Mutating a minibinder against a bacterial DUF86 domain-containing protein

The target was a DUF86 domain-containing protein from bacteria.

Target sequence: MPPEFSGVERRLEKLRSCLSDLEALKEKTQKELVEDSNLRAIVERNLELACQCCIDIANRIISVEDIEKPTDYYSAIIKLGESNIIPLDFAKSFASVAGLRNILVHGYLEIDWGEIYQWLQRLDDFHKFVDHIQKYLANK

Starting minibinder: FKKRDSYTLEEARYVTLLLVISFSYIYEDLQWVREDVEDPKYFYDEVDMLHERAKEYLKVLGELKEIVRIILRQQ

Predicted starting complex, target first:
């Protein structure tokens, strides 16, 4: 793998680790997770890191491919789709991780845990992102 | 940041826990950049991204400071 992609590979490893930890917690009820502050923090922080890894991967690939720099995290994900690095329809739906990330960082005491629990039950989108980036890297 | 009229110390402790974890991610990425990134342009890109993220976490720390001030006012 070219050295300019080392940061993508590192973040994929972190993302897989976050997803593994989150998968282990999805069988617990929302009540169990919210009422144990350590489990709650683990879910919130692993989701935030997972979102951040996706955004950082997008920005690194955009830089390597010399694509116009995005104006925000949402547009970084969209630009991957527009550049056919990931499917465009998937990019449009997945770009909501930028909003999730902002809620987790800045809304910390005001989080709608019903929404967080839904994300915990639908980790497939993160796994799809991983698969798309792996395919992209395999062709480089 | 949506400021409330009151907070508990437990809430402040929770925000502190989140910040500990957030800054540990900054620490890890800085270590990686220092040890593994050799190209100056790539090095700059990584530092720039970390700087922006650290500014966000510093803003949250400022909000925690305000949360604690509100707790003190309640006493």
């Amino acid at each position: 793998m070219p050295p300019e992609f080392s940061g993508v590979e590192r973040r994929l490893e972190k993302l897989r680790s976050c997803l593994s930890d989150l998968e282990a917690l999805k069988e617990k009820t929302q009540k169990e997770l919210v009422e144990d502050s350590n489990l709650r923090a683990i879910v919130e922080r692993n989701l935030e890191l997972a979102c951040q890894c996706c955004i950082d991967i997008a920005n690194r690939i955009i830089s390597v491919e010399d694509i116009e720099k995005p104006t925000d995290y949402y547009s970084a994900i969209i630009k991957l789709g527009e550049s056919n690095i990931i499917p465009l329809d998937f990019a449009k739906s997945f770009a909501s991780v930028a909003g999730l990330r902002n809620i987790l960082v800045h809304g910390y005491l005001e989080i709608d845990w019903g929404e967080i629990y839904q994300w915990l039950q639908r980790l497939d989108d993160f796994h799809k992102f991983v698969d798309h980036i792996q395919k992209y890297l395999a062709n480089k | 940041f949506k400021k409330r009229d009151s907070y508990t110390l437990e809430e402040a402790r929770y925000v502190t826990l989140l910040l500990v974890i957030s800054f540990s991610y900054i620490y890890e990425d800085l270590q990686w950049v220092r040890e593994d990134v050799e190209d100056p342009k790539y090095f700059y890109d990584e530092v720039d991204m970390l700087h922006e993220r650290a500014k966000e976490y510093l803003k949250v720390l400022g909000e925690l400071k305000e949360i604690v001030r509100i707790i003190l006012r309640q006493q």

All structures and effects on binding described here were computed, not measured, and reflect how a predictive model judged each interface.

1. E56Y was predicted to impair binding relative to the starting design, the initial reference. In the binder's second helix, E56 had formed a salt bridge with target R101 and had both touched and hydrogen-bonded to target H106. Tyrosine lay against target R101, V105 and H106 but made neither polar bond. A bulky aromatic ring may have been a poor fit for this partly charged site, even though it found surface to cover. The mutation was not kept.

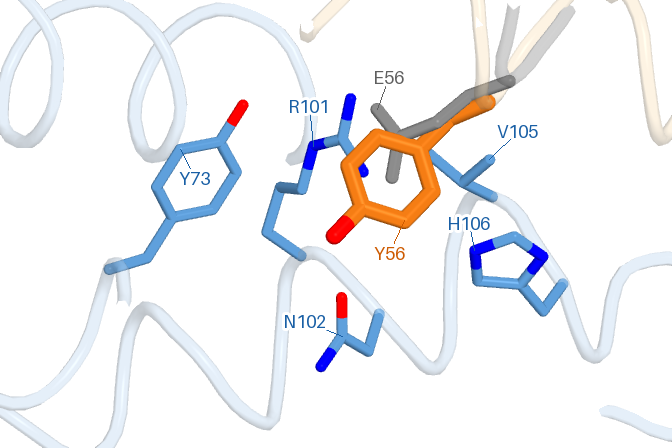
Binder mutation E56Y beside target R101, V105 and H106, with the old side chain in gray, the new one in orange and target residues in blue. Each close-up shows one of several predicted models, with close polar atoms joined by dashes; the text follows the consensus of the predictions, so the two can differ.

2. With V60L, computed binding went down. Binder V60, one turn further along the second helix, rested against target Y108, and leucine did the same. Nearby, however, binder E56 lost its hold on target H106, while binder L18 gained contact with target Y108. Leucine is longer than valine and may have nudged this part of the interface out of its earlier fit. Valine was retained.

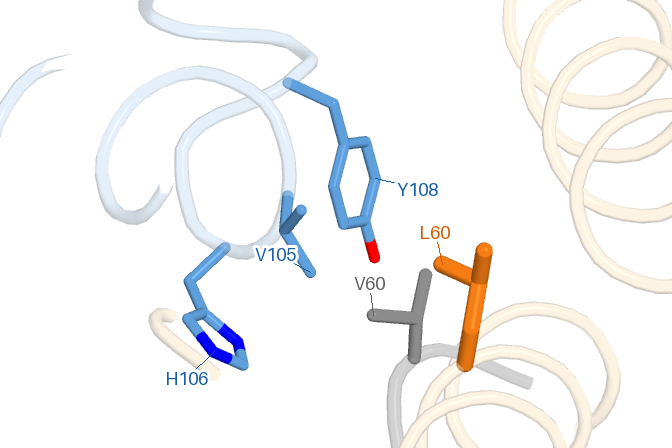
Binder mutation V60L with target V105, H106 and Y108.

3. R53L was predicted to weaken binding sharply. From the second helix, binder R53 had lain along target Q52 and formed a salt bridge with target D56. Leucine only grazed target Q52 and R101, and binder E56 again lost contact with target H106. Arginine offers both a long stem for packing and a positive tip for an acidic partner, whereas leucine is shorter and uncharged. Losing reach and charge together probably accounted for the large drop, and the mutation was rejected.

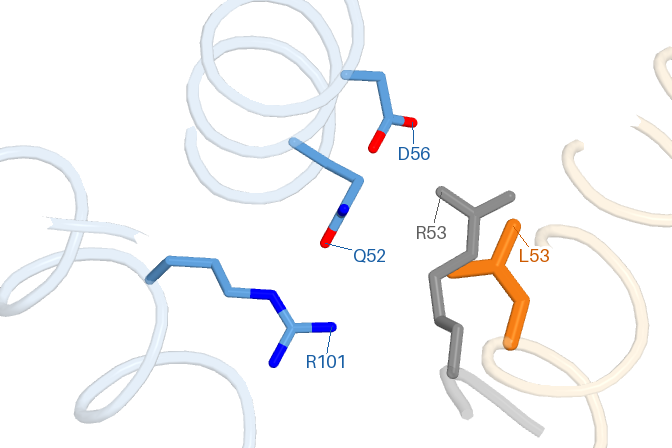
Binder mutation R53L with target Q52, D56 and R101.

4. L18Y left computed binding about the same. In the binder's first helix, L18 had only skimmed target A41, E44 and Y108. Tyrosine reached further, settling against target R45, V105 and Y108 and hydrogen-bonding to the backbone of V105. At the same time, binder Y57 lost its contact with target V105, so the new ring may partly have taken over surface that was already covered. The reference stayed unchanged.

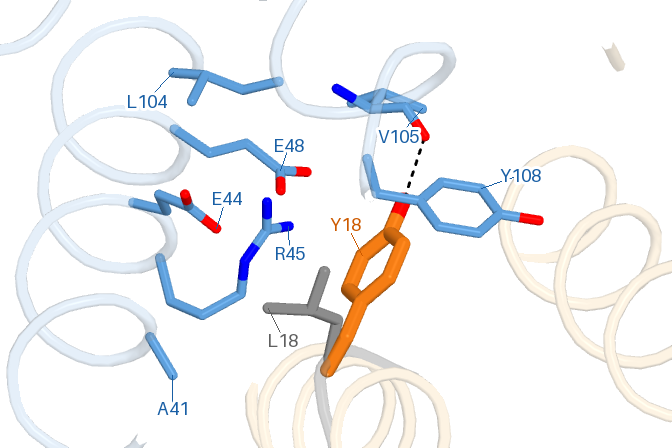
Binder mutation L18Y with target A41, E44, R45, V105 and Y108.

5. E46P was predicted to impair binding. Binder E46 had formed a salt bridge with target R11, whereas proline made no lasting contact with the target. Proline also lacks the backbone amide hydrogen that a helix uses for its internal bonding, so it may have disturbed the second helix. This variant could not separate the cost of the lost charge from that of a strained backbone. Glutamate was kept.

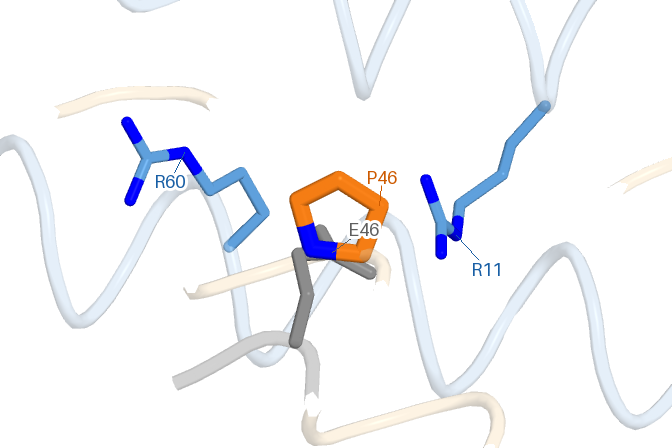
Binder mutation E46P with target R11 and R60.

6. Computed binding was essentially unchanged by E56S. Serine replaced the glutamate's salt bridge to target R101 with a hydrogen bond and gave up the contacts with target H106. Elsewhere, a salt bridge appeared between binder D48 and target K69, which may have offered some compensation. Read alongside E56Y, the result suggested that a negative charge was dispensable here and that a small polar group fitted better than a large ring. The reference kept E56.

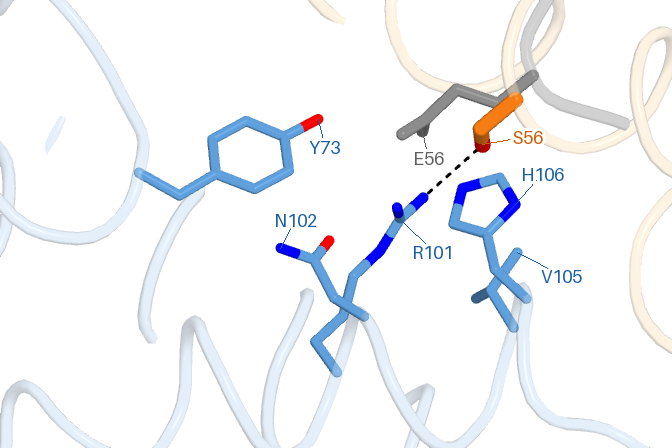
Binder mutation E56S with target R101, V105 and H106.

7. R4N was predicted to have little effect on binding. In the loop preceding the binder's first helix, R4 had formed a salt bridge with target E110, also a loop residue. Asparagine kept the same partner through a hydrogen bond. Charge pairs between flexible loops often contribute little because water competes for both groups, which may explain why a neutral amide served about as well. The mutation was not carried forward.

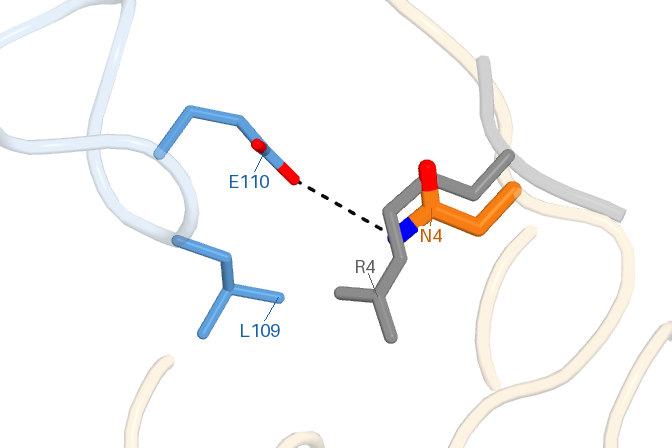
Binder mutation R4N with target L109 and E110.

8. Y57Q neither raised nor lowered computed binding appreciably. In the second helix, binder Y57 had hydrogen-bonded to target E48 and leaned against target V105, while glutamine scarcely reached either. The tolerance of this loss suggested that the tyrosine was not a major anchor, although a new salt bridge between binder E46 and target R60 may have offset part of it. The reference was left as it stood.

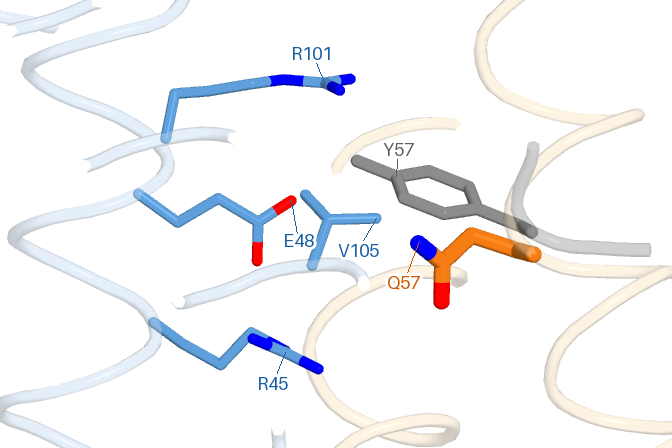
Binder mutation Y57Q with target E48 and V105.

9. With S22R, computed binding stayed roughly level. Binder S22, in the first helix, had made only marginal contact with target E48. Arginine formed a salt bridge with that glutamate, lay against target V105 and hydrogen-bonded to the backbone of target L104 and V105. Meanwhile, binder Y14 lost its packing against target R40 and A41. The local gains may therefore have been cancelled by a poorer fit two turns back along the helix, and the variant was not adopted.

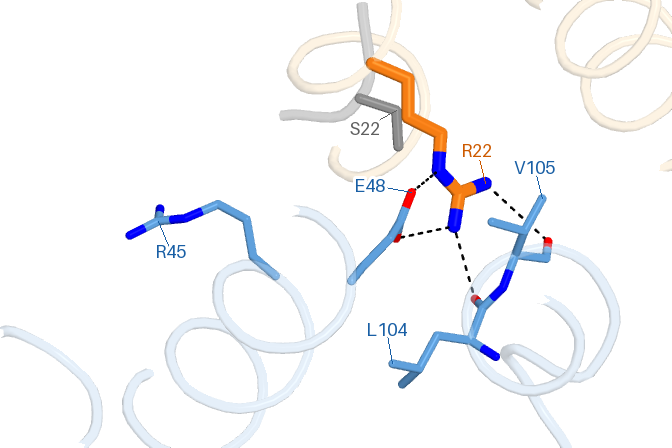
Binder mutation S22R with target E48, L104 and V105.

10. I21F was predicted to strengthen binding. Isoleucine in the binder's first helix had rested against target R45, and phenylalanine kept that partner. A flat aromatic ring can cover more of an arginine side chain and interact favorably with its positive charge, which offered a plausible explanation, though the contacts alone did not establish it. Binder E46 also gained a salt bridge with target R60, but that pairing had appeared in variants that fared no better or worse than the start. I21F became the new reference.

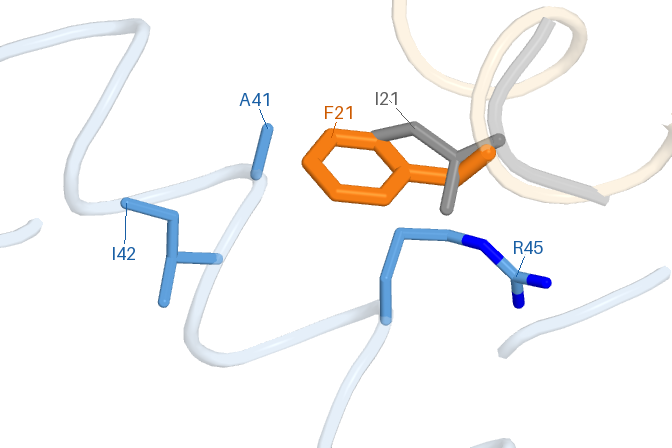
Binder mutation I21F with target A41, I42 and R45.

11. Y25W, added to I21F, made no clear difference to computed binding. One turn beyond F21, binder Y25 had lain against target R45 and L49. Tryptophan preserved those contacts and extended to target E48, while binder Y57 lost touch with target V105. The site apparently accommodated either aromatic side chain without rewarding the larger one. Tyrosine remained in the reference.

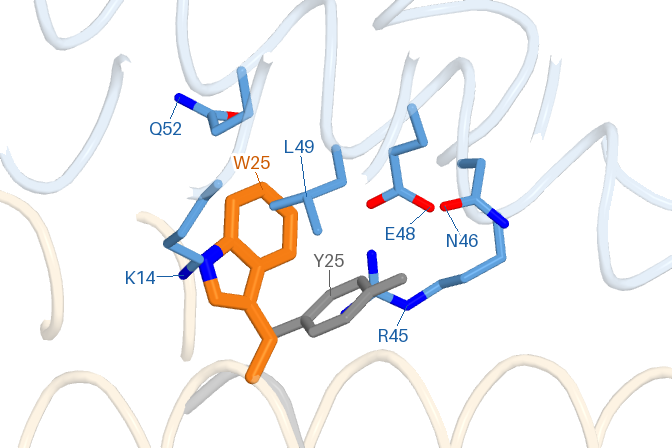
Binder mutation Y25W with target R45, E48 and L49.

12. Computed binding went up with S22K. In the I21F reference, binder S22 had hydrogen-bonded to target R45. Lysine instead lay along target E48 and V105 and formed a salt bridge with E48, taking up that partner as binder Y57 lost its hydrogen bond to it. Binder L18, F21 and Y25 also gained contacts with target E44, A41 and Q52, respectively. Arginine had made the same salt bridge without benefit, so charge alone was probably insufficient. The slimmer lysine may have let the first helix seat better, but arginine had been tried only without F21, which clouded the comparison. I21F+S22K became the reference.

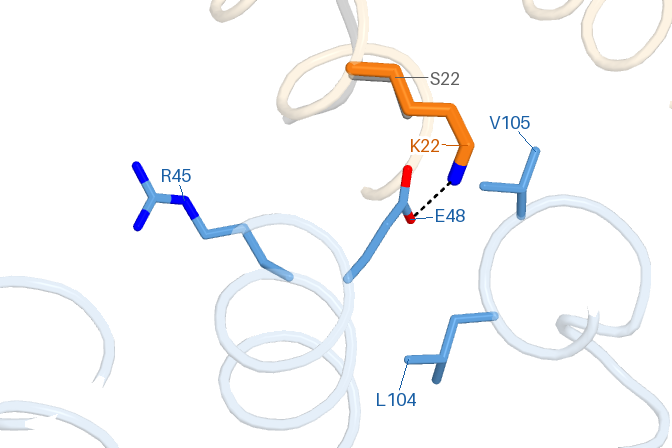
Binder mutation S22K with target R45, E48 and V105.

13. E63S was predicted to leave binding about where it was. Binder E63, late in the second helix, had hydrogen-bonded to target Y108. Serine maintained a hydrogen bond and also sat against that tyrosine. Because a tyrosine hydroxyl can pair with either a carboxylate or another hydroxyl, the position seemed not to need a charge. The mutation was not retained.

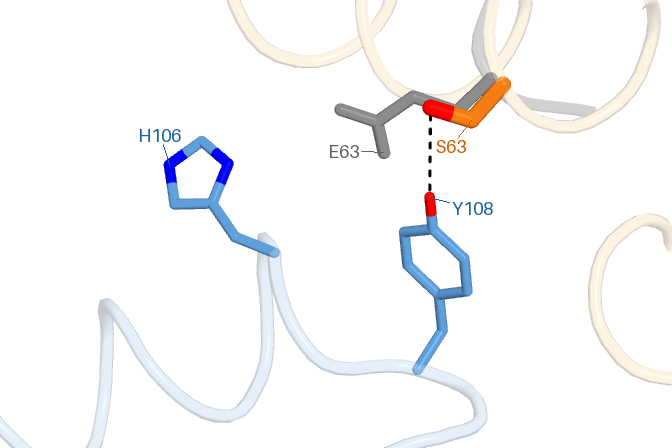
Binder mutation E63S with target H106 and Y108.

14. V60L, now made in the I21F+S22K reference, produced no notable change in computed binding. Binder V60 had contacted target Y108, whereas leucine this time lay against target V105 and H106. Binder E56 kept its contacts with target H106, unlike in the earlier V60L variant, which may explain the milder outcome. The cost of the longer side chain thus appeared to depend on its surroundings, and it helped in neither setting. Valine stayed.

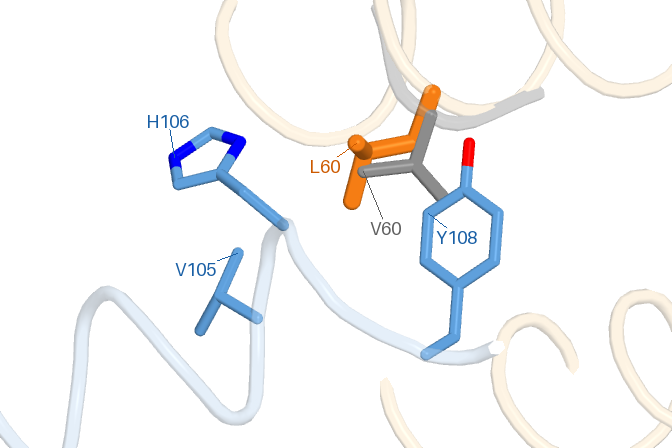
Binder mutation V60L with target V105, H106 and Y108.

15. K22Q was predicted to weaken binding. Glutamine hydrogen-bonded to target E48 but lacked the lysine's salt bridge and its packing against target E48 and V105. Binder Y14 also shifted away from target S37 and A41 toward target Y108 and L109. Both glutamine and arginine at binder position 22 had thus come with a loss of Y14 contacts, suggesting that this position influenced how the first helix sat as well as supplying a charge. Lysine was kept.

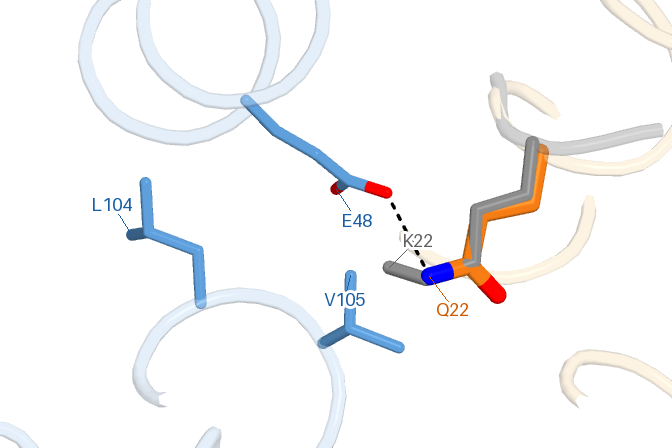
Binder mutation K22Q with target E48, L104 and V105.

16. E28K was predicted to alter binding very little. In the first helix, binder E28 had formed a salt bridge with target K14 and used its backbone to hydrogen-bond to target R10. Lysine preserved the backbone bond, lost the salt bridge and brought a positive charge close to target R45. Tolerance of a full charge reversal suggested that the side chain mattered little, although the contacts did not show why the repulsion went unpenalized. The reference was unchanged.

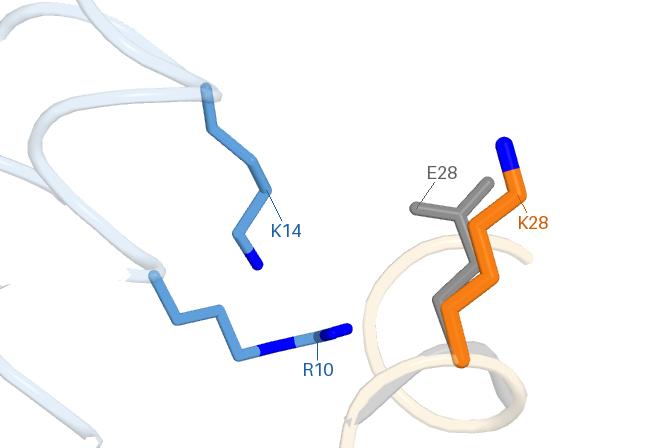
Binder mutation E28K with target R10 and K14.

The best design overall was I21F+S22K. It was predicted to bind far more strongly than the starting design, and its interface was modelled with confidence.

Final minibinder: FKKRDSYTLEEARYVTLLLVFKFSYIYEDLQWVREDVEDPKYFYDEVDMLHERAKEYLKVLGELKEIVRIILRQQ

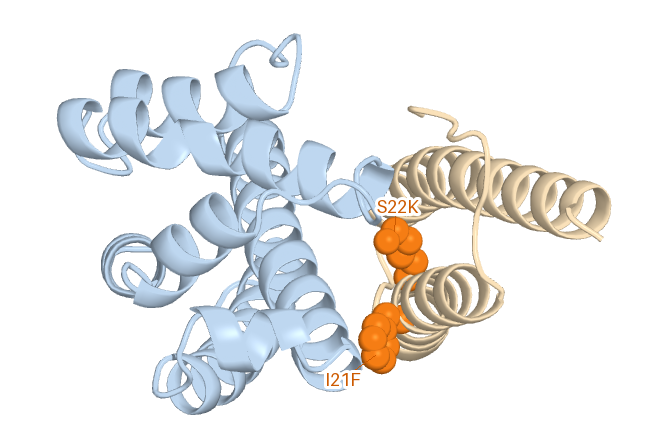
The whole final complex, with the target in pale blue, the binder in pale orange and the side chains that differ from the start as orange spheres.

For this target, the predictions favored a binder that combined aromatic packing with well-placed charges. On the first helix, they favored phenylalanine at position 21 against target A41 and R45, and lysine at position 22 against target E48 and V105. On the second helix, they favored arginine at position 53, spanning target Q52 and D56, and glutamate over proline at position 46, opposite target R11. Binder position 56 accepted glutamate or serine facing target R101, and valine was the safer choice at position 60 beside target Y108.

The modelled interface also rested on residues that were never mutated, so their preferences remained untested. Binder Y14 covered target S37, R40, A41 and E44, and binder Y7, E11 and V15 gathered around target L109. Binder W32 lay against target S6, G7 and R10, and binder Y42 against target E4 and R60. Binder D29 and D45 paired with the basic patch of target R10, R11 and R60.

The predictions argued most strongly against leucine at binder position 53, and also against proline at 46, tyrosine at 56 and glutamine at 22. The substitutions tried at binder positions 4, 18, 25, 28, 57 and 63 were tolerated without gain. Extra contacts at the mutated residue did not by themselves raise computed binding, and the models seemed to favor side chains that complemented the target while leaving their neighbors well seated.